The target was an SIS domain-containing protein from Streptomyces.

Target sequence: MKTVTDTAHCDDLMKALETFREQGSLIERWGAELARRLSAGGRLLVAGNGGSAAQAQHLTAELVGRYRDDRAPFSALALHADTSSTTAIANDYGVQEVFARQTAAHGRPGDVLMLLSTSGASANLLAAADRAHRLGMTVWALTGRAPNPLHLAADDSLCVDAPVAATVQELHLVAVHMLCESFDQAVASGEPAATARAADHPADARDDGRPATSHRGDGRPAPSHRGDGRPGANGRAGARTEGRVDGARPDGPGGPAARPAGLPVGPRTVGTRPRRAEGDA

Starting binder sequence: GKRPMTEDDREDLQAFADATDVLRRNGSLTEEKKREILEWLKRDLGDLSDDEDARRRVREFRDDIRS

Modelled complex:
């Protein structure tokens, strides 16, 4: 007897893909725009929690490394992956600041912050979006069903309409790969000027001067490349703070009324850790 | 039918309220975003049970958005 999990999960994914296909033009526009900004010296910052953090670093690895064909690296940082900063900020300033503080340190006007959240309601991502806007960055979000708070806060968003956070997260990976393909195509369309400079010699033929070129220039989308030995969404944490999904959320029982003191988040408290005695409770 | 407000509902409501405050502060709470928030309230929190505190919170937020 097979389990319901094996069949239902695939069915959920197939169903979500039908409506997801309508978002291809958005992803194409994001890829072209990101190519333009990063080619001009900008950078991409990416953040997510749990399994969405894995998707965030998957995206940055495809830009700093490559998705399919060899090309120049581009500046992209997954904020969770600086583990020393992440743990120090969480310990000293609180979990809500782990991405916002790094956004403030790295972001510049015109850079892009991309946020991945199945629920669209994670406080540390909302804080990062707000901080990015104050820095003059553009915020893009990959979320679950619209509307959600992150969809409202972002300058643009791709919202996956699926009932299960795991399915949302899987479609986010599909979007990441489609984005990388669009990005690479746009870079190839703009890049040849610098590379082709040697081929601008009046020589009518040959020697196109291609350096150890990786690119074939044929525009064919890369097959899913074998570098995906990297685990996508690790099942360990995909439903943590991101899921507003059906009740299967891993609630750590916060202290009672221990919800943070209404957060006057004023400048004077930024980066300051409470004295050990009182705040330790 | 009517259902109780869950802890997730409360967290979502707070997250929407926080996002709304930021959007107002920076001038980005457009009429379209207000309509989306009101649609969410109706769709997801429109059928809460007799929990008067929960209904009051939703009503107060809805009125805040409409004002």
């Amino acid at each position: 007897m097979k389990t319901v999990t094996d069949t239902a999960h695939c069915d959920d994914l197939m169903k979500a893909l039908e409506t997801f296909r309508e978002q291809g033009s958005l992803i194409e526009r994001w890829g072209a725009e990101l190519a333009r900004r990063l080619s001009a010296g900008g950078r991409l910052l990416v953040a997510g929690n749990g399994g969405s953090a894995a998707q965030a670093q998957h995206l940055t690895a495809e830009l700093v490394g490559r998705y399919r064909d060899d090309r120049a690296p581009f500046s992209a940082l997954a904020l969770h992956a600086d583990t020393s900063s992440t743990t120090a900020i969480a310990n000293d300033y609180g979990v809500q600041e782990v991405f916002a503080r790094q956004t403030a340190a790295h972001g510049r006007p015109g850079d892009v912050l991309m946020l991945l959240s199945t629920s669209g309601a994670s406080a540390n991502l909302l804080a990062a979006a707000d901080r990015a806007h104050r820095l003059g960055m553009t915020v893009w979000a990959l979320t679950g069903r619209a509307p959600n708070p992150l969809h409202l806060a972002a300058d643009d968003s791709l919202c996956v309409d699926a009932p299960v956070a795991a399915t949302v997260q899987e479609l986010h990976l599909v979007a990441v790969h489609m984005l990388c393909e669009s990005f690479d195509q746009a870079v190839a369309s703009g890049e040849p000027a610098a590379t082709a400079r040697a081929a601008d010699h009046p020589a009518d033929a040959r020697d196109d001067g291609r350096p150890a070129t990786s690119h074939r220039g044929d525009g064919r989308p890369a097959p899913s490349h074998r570098g995906d030995g990297r685990p996508g969404a690790n099942g360990r944490a995909g439903a943590r703070t991101e899921g507003r999904v059906d009740g299967a959320r891993p609630d750590g029982p916060g202290g009672p009324a221990a919800r943070p003191a209404g957060l006057p988040v004023g400048p004077r408290t930024v980066g300051t850790r409470p004295r050990r005695a009182e705040g330790d409770a | 039918g009517k259902r109780p407000m869950t802890e997730d509902d409360r967290e979502d409501l707070q997250a929407f309220a926080d996002a709304t405050d930021v959007l107002r502060r920076n001038g980005s709470l457009t009429e379209e975003k207000k309509r989306e928030i009101l649609e969410w309230l109706k769709r997801d929190l429109g059928d809460l049970s007799d929990d008067e505190d929960a209904r009051r919170r939703v009503r107060e937020f809805r009125d805040d958005i409409r004002s």

All structures and binding changes described here were computational predictions, not measurements.

The binder change E11H was predicted to leave binding about the same. Binder Glu11, in the first helix, had no steady contact, whereas histidine hydrogen-bonded to the backbone of target Ala121 in a shifted pose. The bond brought no evident benefit, and the starting design remained the incumbent.

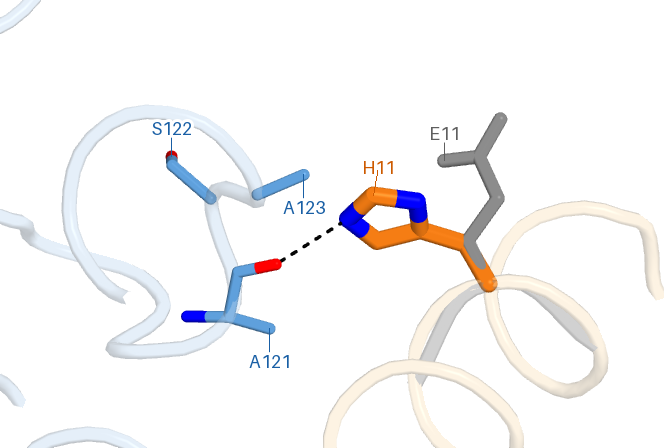
E11H near target Ala121, Ser122 and Ala123, with the old side chain gray, the new one orange and target residues blue. Each close-up shows one of several predicted models, with close polar atoms joined by dashes; a bond that most other predictions lack is treated as absent in the text.

D8E+A15G+R25D+K33E was predicted to diminish binding sharply and was discarded. No reliable pose emerged. Binder Asp8 had made no steady contact, but Ala15 had packed on target Ala121 and Pro149, Arg25 had formed a salt bridge with target Asp130, and Lys33 had bonded to the backbone of target Leu152. Glycine's poor helix propensity and the two charge reversals were all plausible causes.

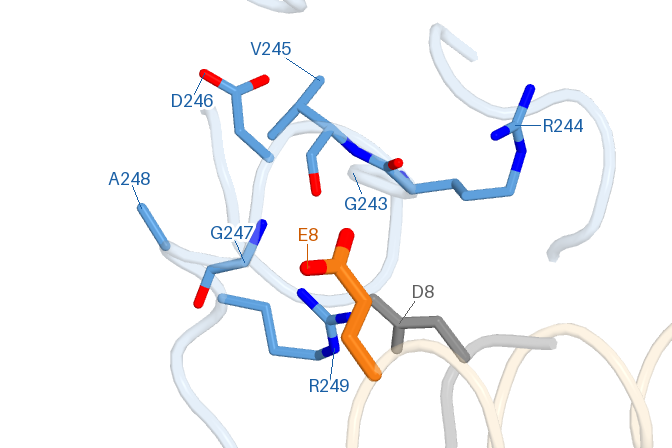
D8E laid onto the earlier pose, with target Gly243 through Arg249.

Predicted binding also diminished with A19L+L23F+R25K+E36R, which was not kept. The larger binder Leu19 and Phe23 reached target Ala153, but Lys25 lost the salt bridge to target Asp130 and Arg36 lost the hydrogen bond to target His151. As the pose shifted, binder Val22 and Lys33 lost their contacts too, so the added packing may have cost more than it supplied.

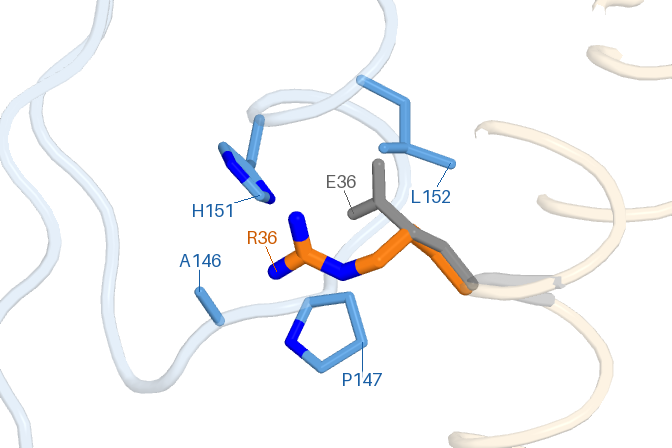
E36R with target Ala146, Pro147, His151 and Leu152.

The mutant F16Y+R25F was predicted to diminish binding and was set aside. Binder Tyr16 packed on target Asn148, Pro149 and Leu152, as phenylalanine had. Phe25 traded the salt bridge for packing on target His133 and Arg134. The binder adopted a different pose, and neither change could be blamed alone.

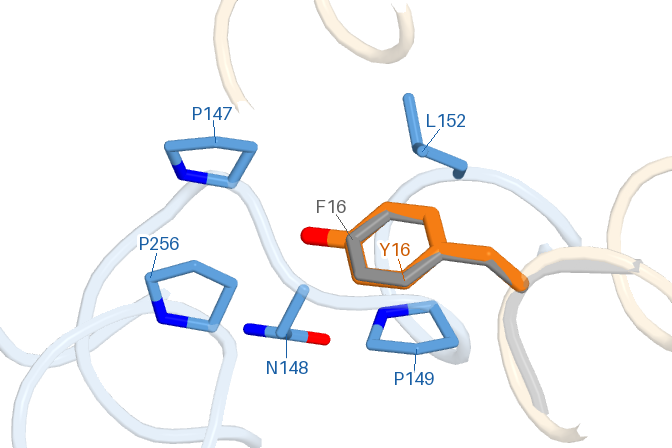
F16Y with target Pro147, Asn148, Pro149 and Leu152.

E11H+N26R was predicted to boost binding and became the incumbent. Neither first-helix position had made a steady contact before. In the shifted pose, binder His11 packed on target Arg276 and binder Arg26 on target His133. Since E11H alone had been neutral, the long arginine was the likelier source of the gain, although the changes might have cooperated.

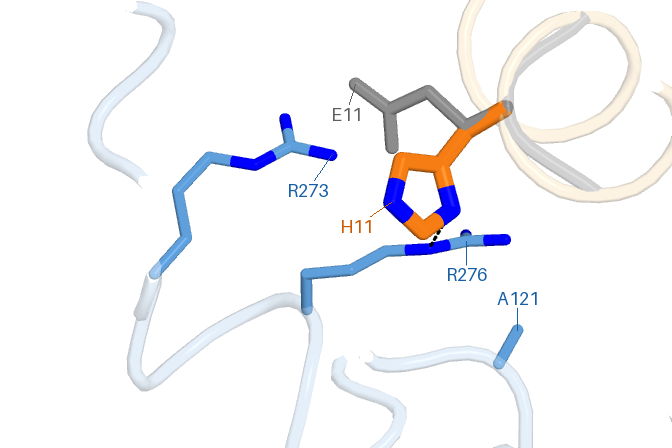
E11H with target Ala121, Arg273 and Arg276.

A large drop in predicted binding ruled out R10N+R43V+R57F+E60K. Binder Arg43, in the second helix, had lightly touched target Arg145, Ala146 and Pro147, and valine made no steady contact. The other positions had been unengaged; now binder Asn10 grazed target Pro267, Phe57 packed on it, and Lys60 stayed free. These modest differences did not readily explain so large a loss.

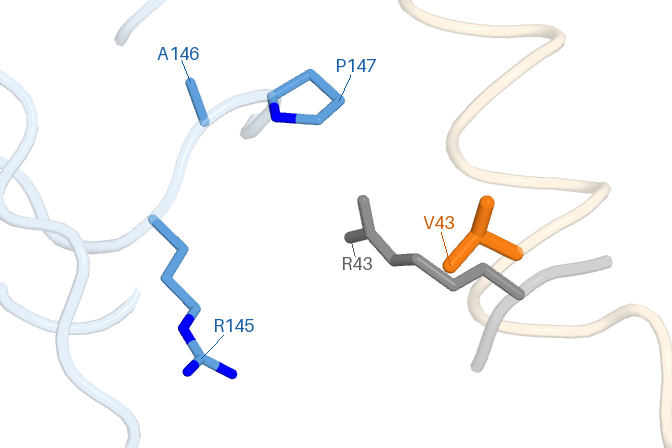
R43V with target Arg145, Ala146 and Pro147.

The single change E36L boosted predicted binding and was carried forward. Binder Glu36, in the second helix, had packed on target Pro147 and Leu152 and hydrogen-bonded to target His151. Leucine kept the packing and gave up the bond as the pose shifted. This nonpolar patch probably suited a hydrocarbon side chain better than a carboxylate, which is costly to remove from water.

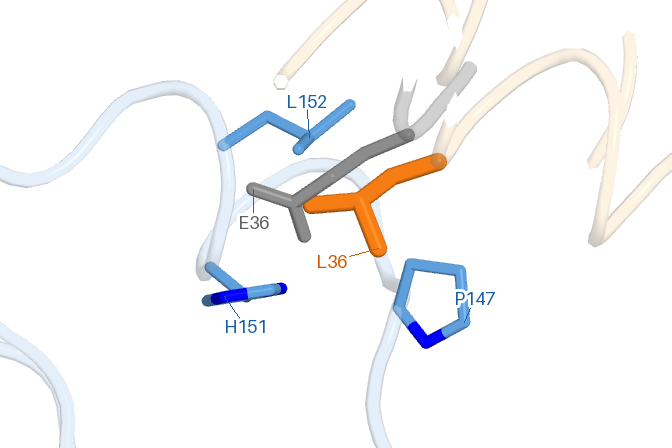
E36L with target Pro147, His151 and Leu152.

A15P+F16V+R26I+K33L was predicted to diminish binding severely, and the incumbent stood. No dependable pose was found. The changes altered binder Ala15 and Phe16, both on target Pro149, along with Arg26 on target His133 and Lys33 on target Leu152. Proline might have distorted the first helix, while leucine could not replace the hydrogen bond of a lysine side chain.

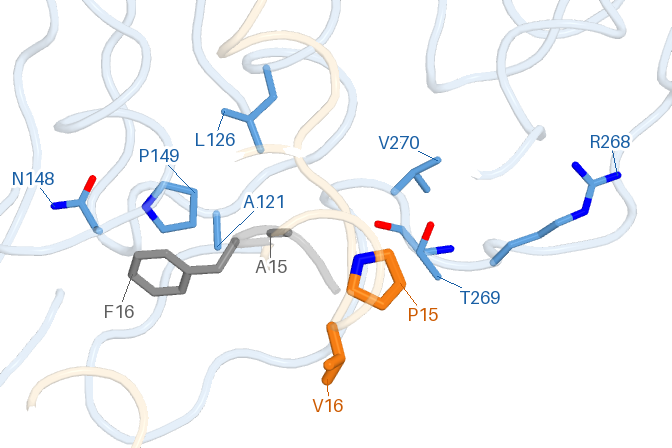
F16V and A15P laid onto the earlier pose, with target Ala121, Leu126, Asn148 and Pro149.

With F16M+A17K+A19V+D44N, the model predicted a boost in binding, and this mutant became the incumbent. Binder Met16 preserved phenylalanine's packing on target Asn148, Pro149 and Leu152. Val19 extended alanine's contact with target Pro149 to Leu126 and Ala153, while positions 17 and 44 remained unengaged. The pose shifted, bringing binder Glu39 and Trp40 against target Pro147 and letting Arg43 bond to its backbone. Binder Asp8 lost a salt bridge to target Arg276, and Leu23 loosened from target Leu152. A closer nonpolar fit was a plausible explanation, but no change was isolated.

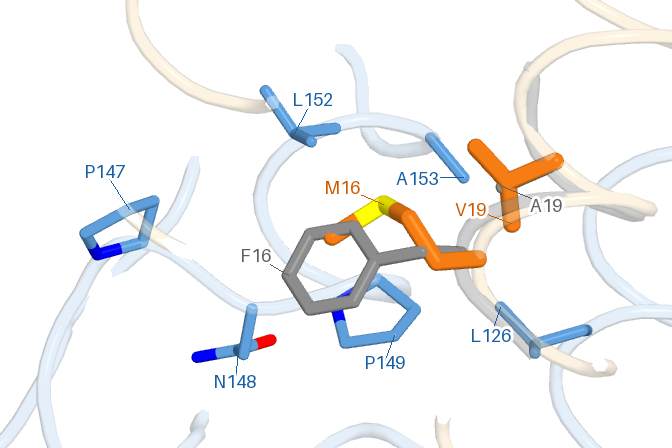
F16M and A19V with target Leu126, Pro147, Asn148, Pro149, Leu152 and Ala153.

R26I was predicted to diminish binding greatly and was rejected. In the incumbent, binder Arg26 both packed on and hydrogen-bonded to target His133. Isoleucine instead lay against target Leu126 and Asp130 in a different pose. The result suggested that arginine's reach and polar tip helped hold the binder in place.

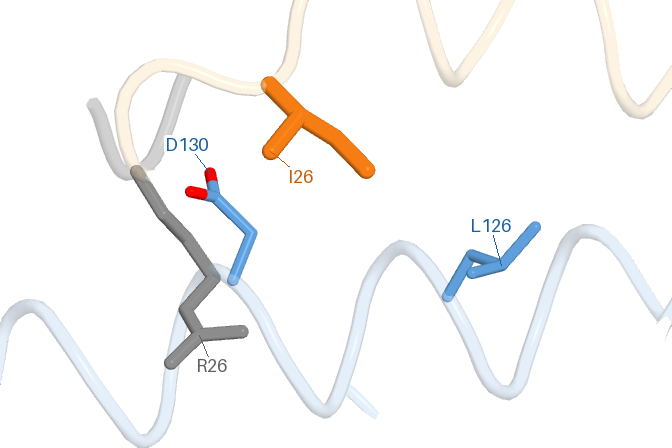
R26I with target Leu126 and Asp130.

V22M+L23M made little difference to predicted binding and was not adopted. Binder Met22 added target Leu126 to valine's contact with Asp130, and Met23 packed on target Leu152, which leucine had only brushed. The extra packing may have been offset by the cost of ordering flexible side chains.

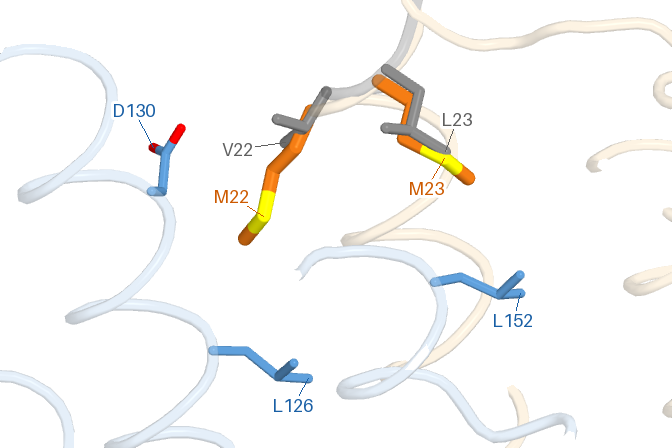
V22M and L23M with target Leu126, Asp130 and Leu152.

For R25E+R26Y+L36P+W40H, predicted binding diminished steeply, leaving the incumbent in place. The model gave no trustworthy pose. Binder Arg25 had by now only grazed target Asp130, but Arg26 had held target His133, and Leu36 and Trp40 had covered target Pro147. Losing these side chains, or placing proline within the second helix, could have been responsible.

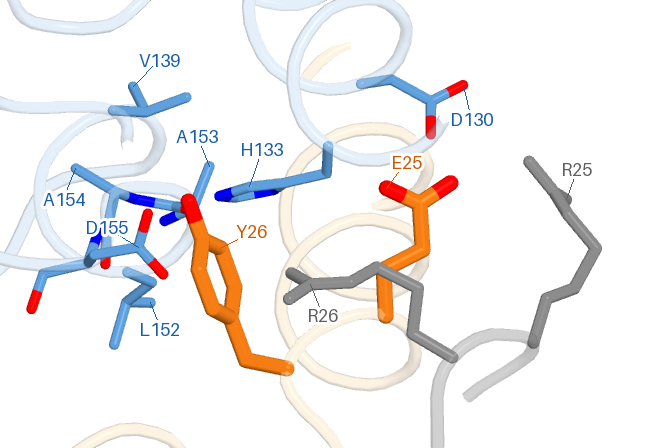
R26Y and R25E laid onto the earlier pose, with target Asp130, His133 and Leu152 through Asp155.

K33W+R43D was predicted to diminish binding markedly and was dropped. Its pose could not be confidently assigned. Binder Lys33 had bonded to the backbone of target Leu152, and Arg43 to that of target Ala146 and Pro147. Aspartate removed a like charge near target Arg145, but it cannot donate to backbone carbonyls, and tryptophan may have been too bulky to substitute for lysine.

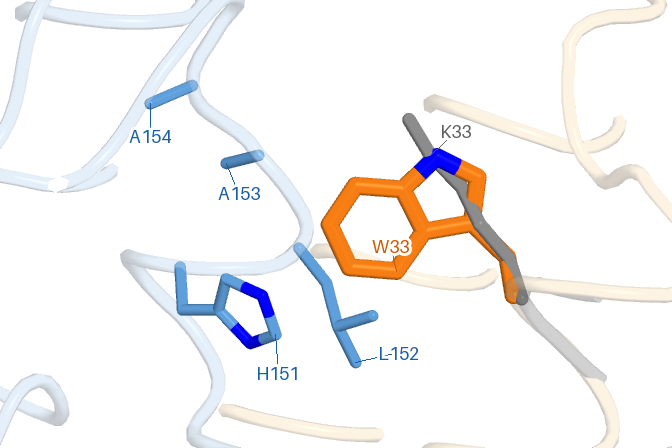
K33W laid onto the earlier pose, with target His151, Leu152, Ala153 and Ala154.

The mutant H11Y+D12L+K33F+I37K bound far more weakly in the prediction and was not retained. Again, no reliable pose emerged. Binder His11 and Asp12 had only skimmed target Ala121, whereas Lys33 and Ile37 had packed on target Leu152. The latter pair seemed the likelier cause, since phenylalanine removed a hydrogen-bond donor and Lys37 brought charge to a nonpolar contact.

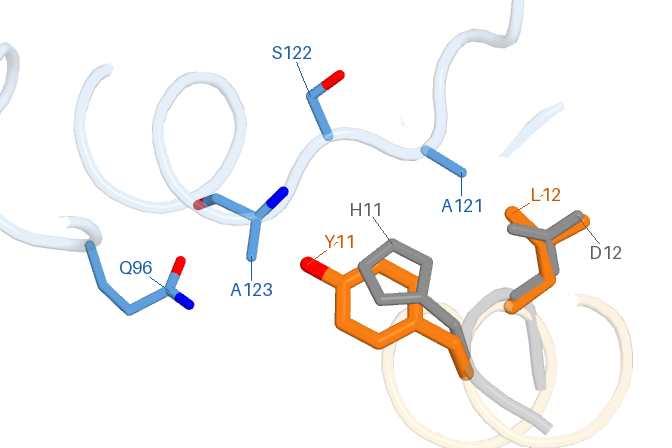
H11Y and D12L laid onto the earlier pose, with target Gln96, Ala121, Ser122 and Ala123.

I37L+E39A was predicted to diminish binding, so the incumbent was kept. Binder Leu37 still packed on target Leu152, but Ala39 lost glutamate's contact with target Pro147, and the pose shifted. Either that loss or leucine's different branching might have loosened the second helix.

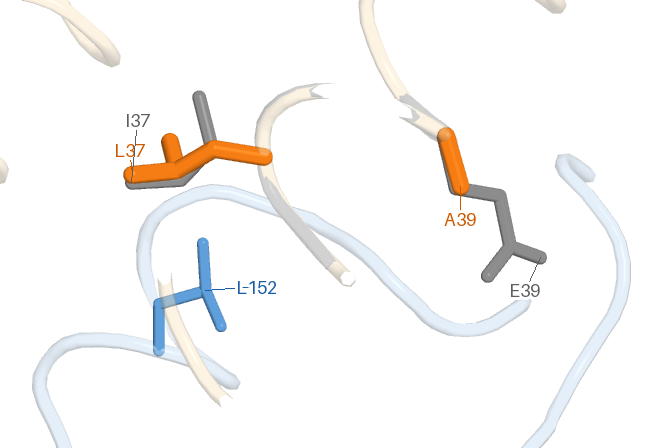
E39A and I37L with target Leu152.

L23Y+R43V diminished predicted binding substantially and was discarded. Binder Leu23 had scarcely touched target Leu152, and tyrosine gained a hydrogen bond to the backbone of target Ala153. Val43, however, lost arginine's packing on target Arg145 and its neighboring backbone bonds. Every mutant replacing Arg43 had fared much worse, suggesting that it mattered, although it was never changed alone.

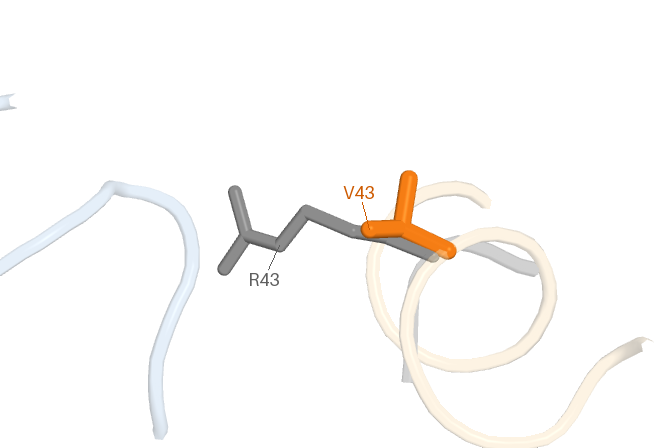
R43V, with no target residue close enough to be drawn.

The best design carried E11H+F16M+A17K+A19V+N26R+E36L+D44N. It was predicted to bind far better than the starting design, with a confidently modelled interface.

Final binder sequence: GKRPMTEDDRHDLQAMKDVTDVLRRRGSLTEEKKRLILEWLKRNLGDLSDDEDARRRVREFRDDIRS

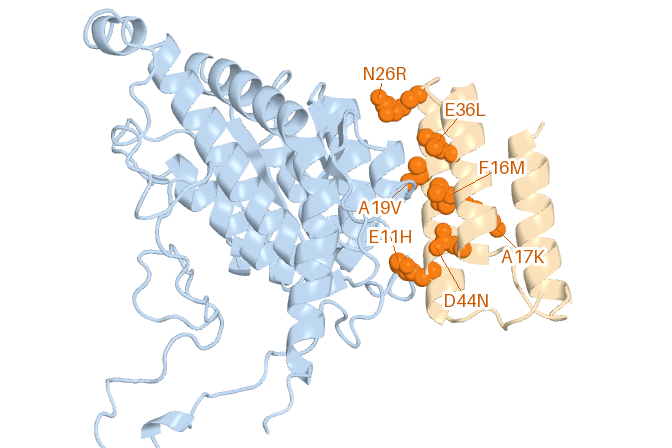
The final complex, with the target pale blue, the binder pale orange and changed side chains as orange spheres.

Overall, the predictions favored nonpolar packing on target Pro147, Pro149 and Leu152, flanked by long hydrogen-bond donors. In the binder's first helix, small Ala15, flexible Met16 and compact Val19 surrounded target Pro149, while Val22 rested on target Asp130. In the second, Leu36, Ile37 and Trp40 supplied hydrophobic cover for target Pro147 and Leu152, assisted by Glu39. The favored donors were binder Arg26, for target His133, and Lys33 and Arg43, for the target backbone. Single changes directly supported only arginine over isoleucine at position 26 and leucine over glutamate at position 36. Combined changes argued more tentatively against replacing the donors with acidic or hydrophobic residues, putting proline or glycine in the contacting helices, or adding charge beside target Leu152 at position 37.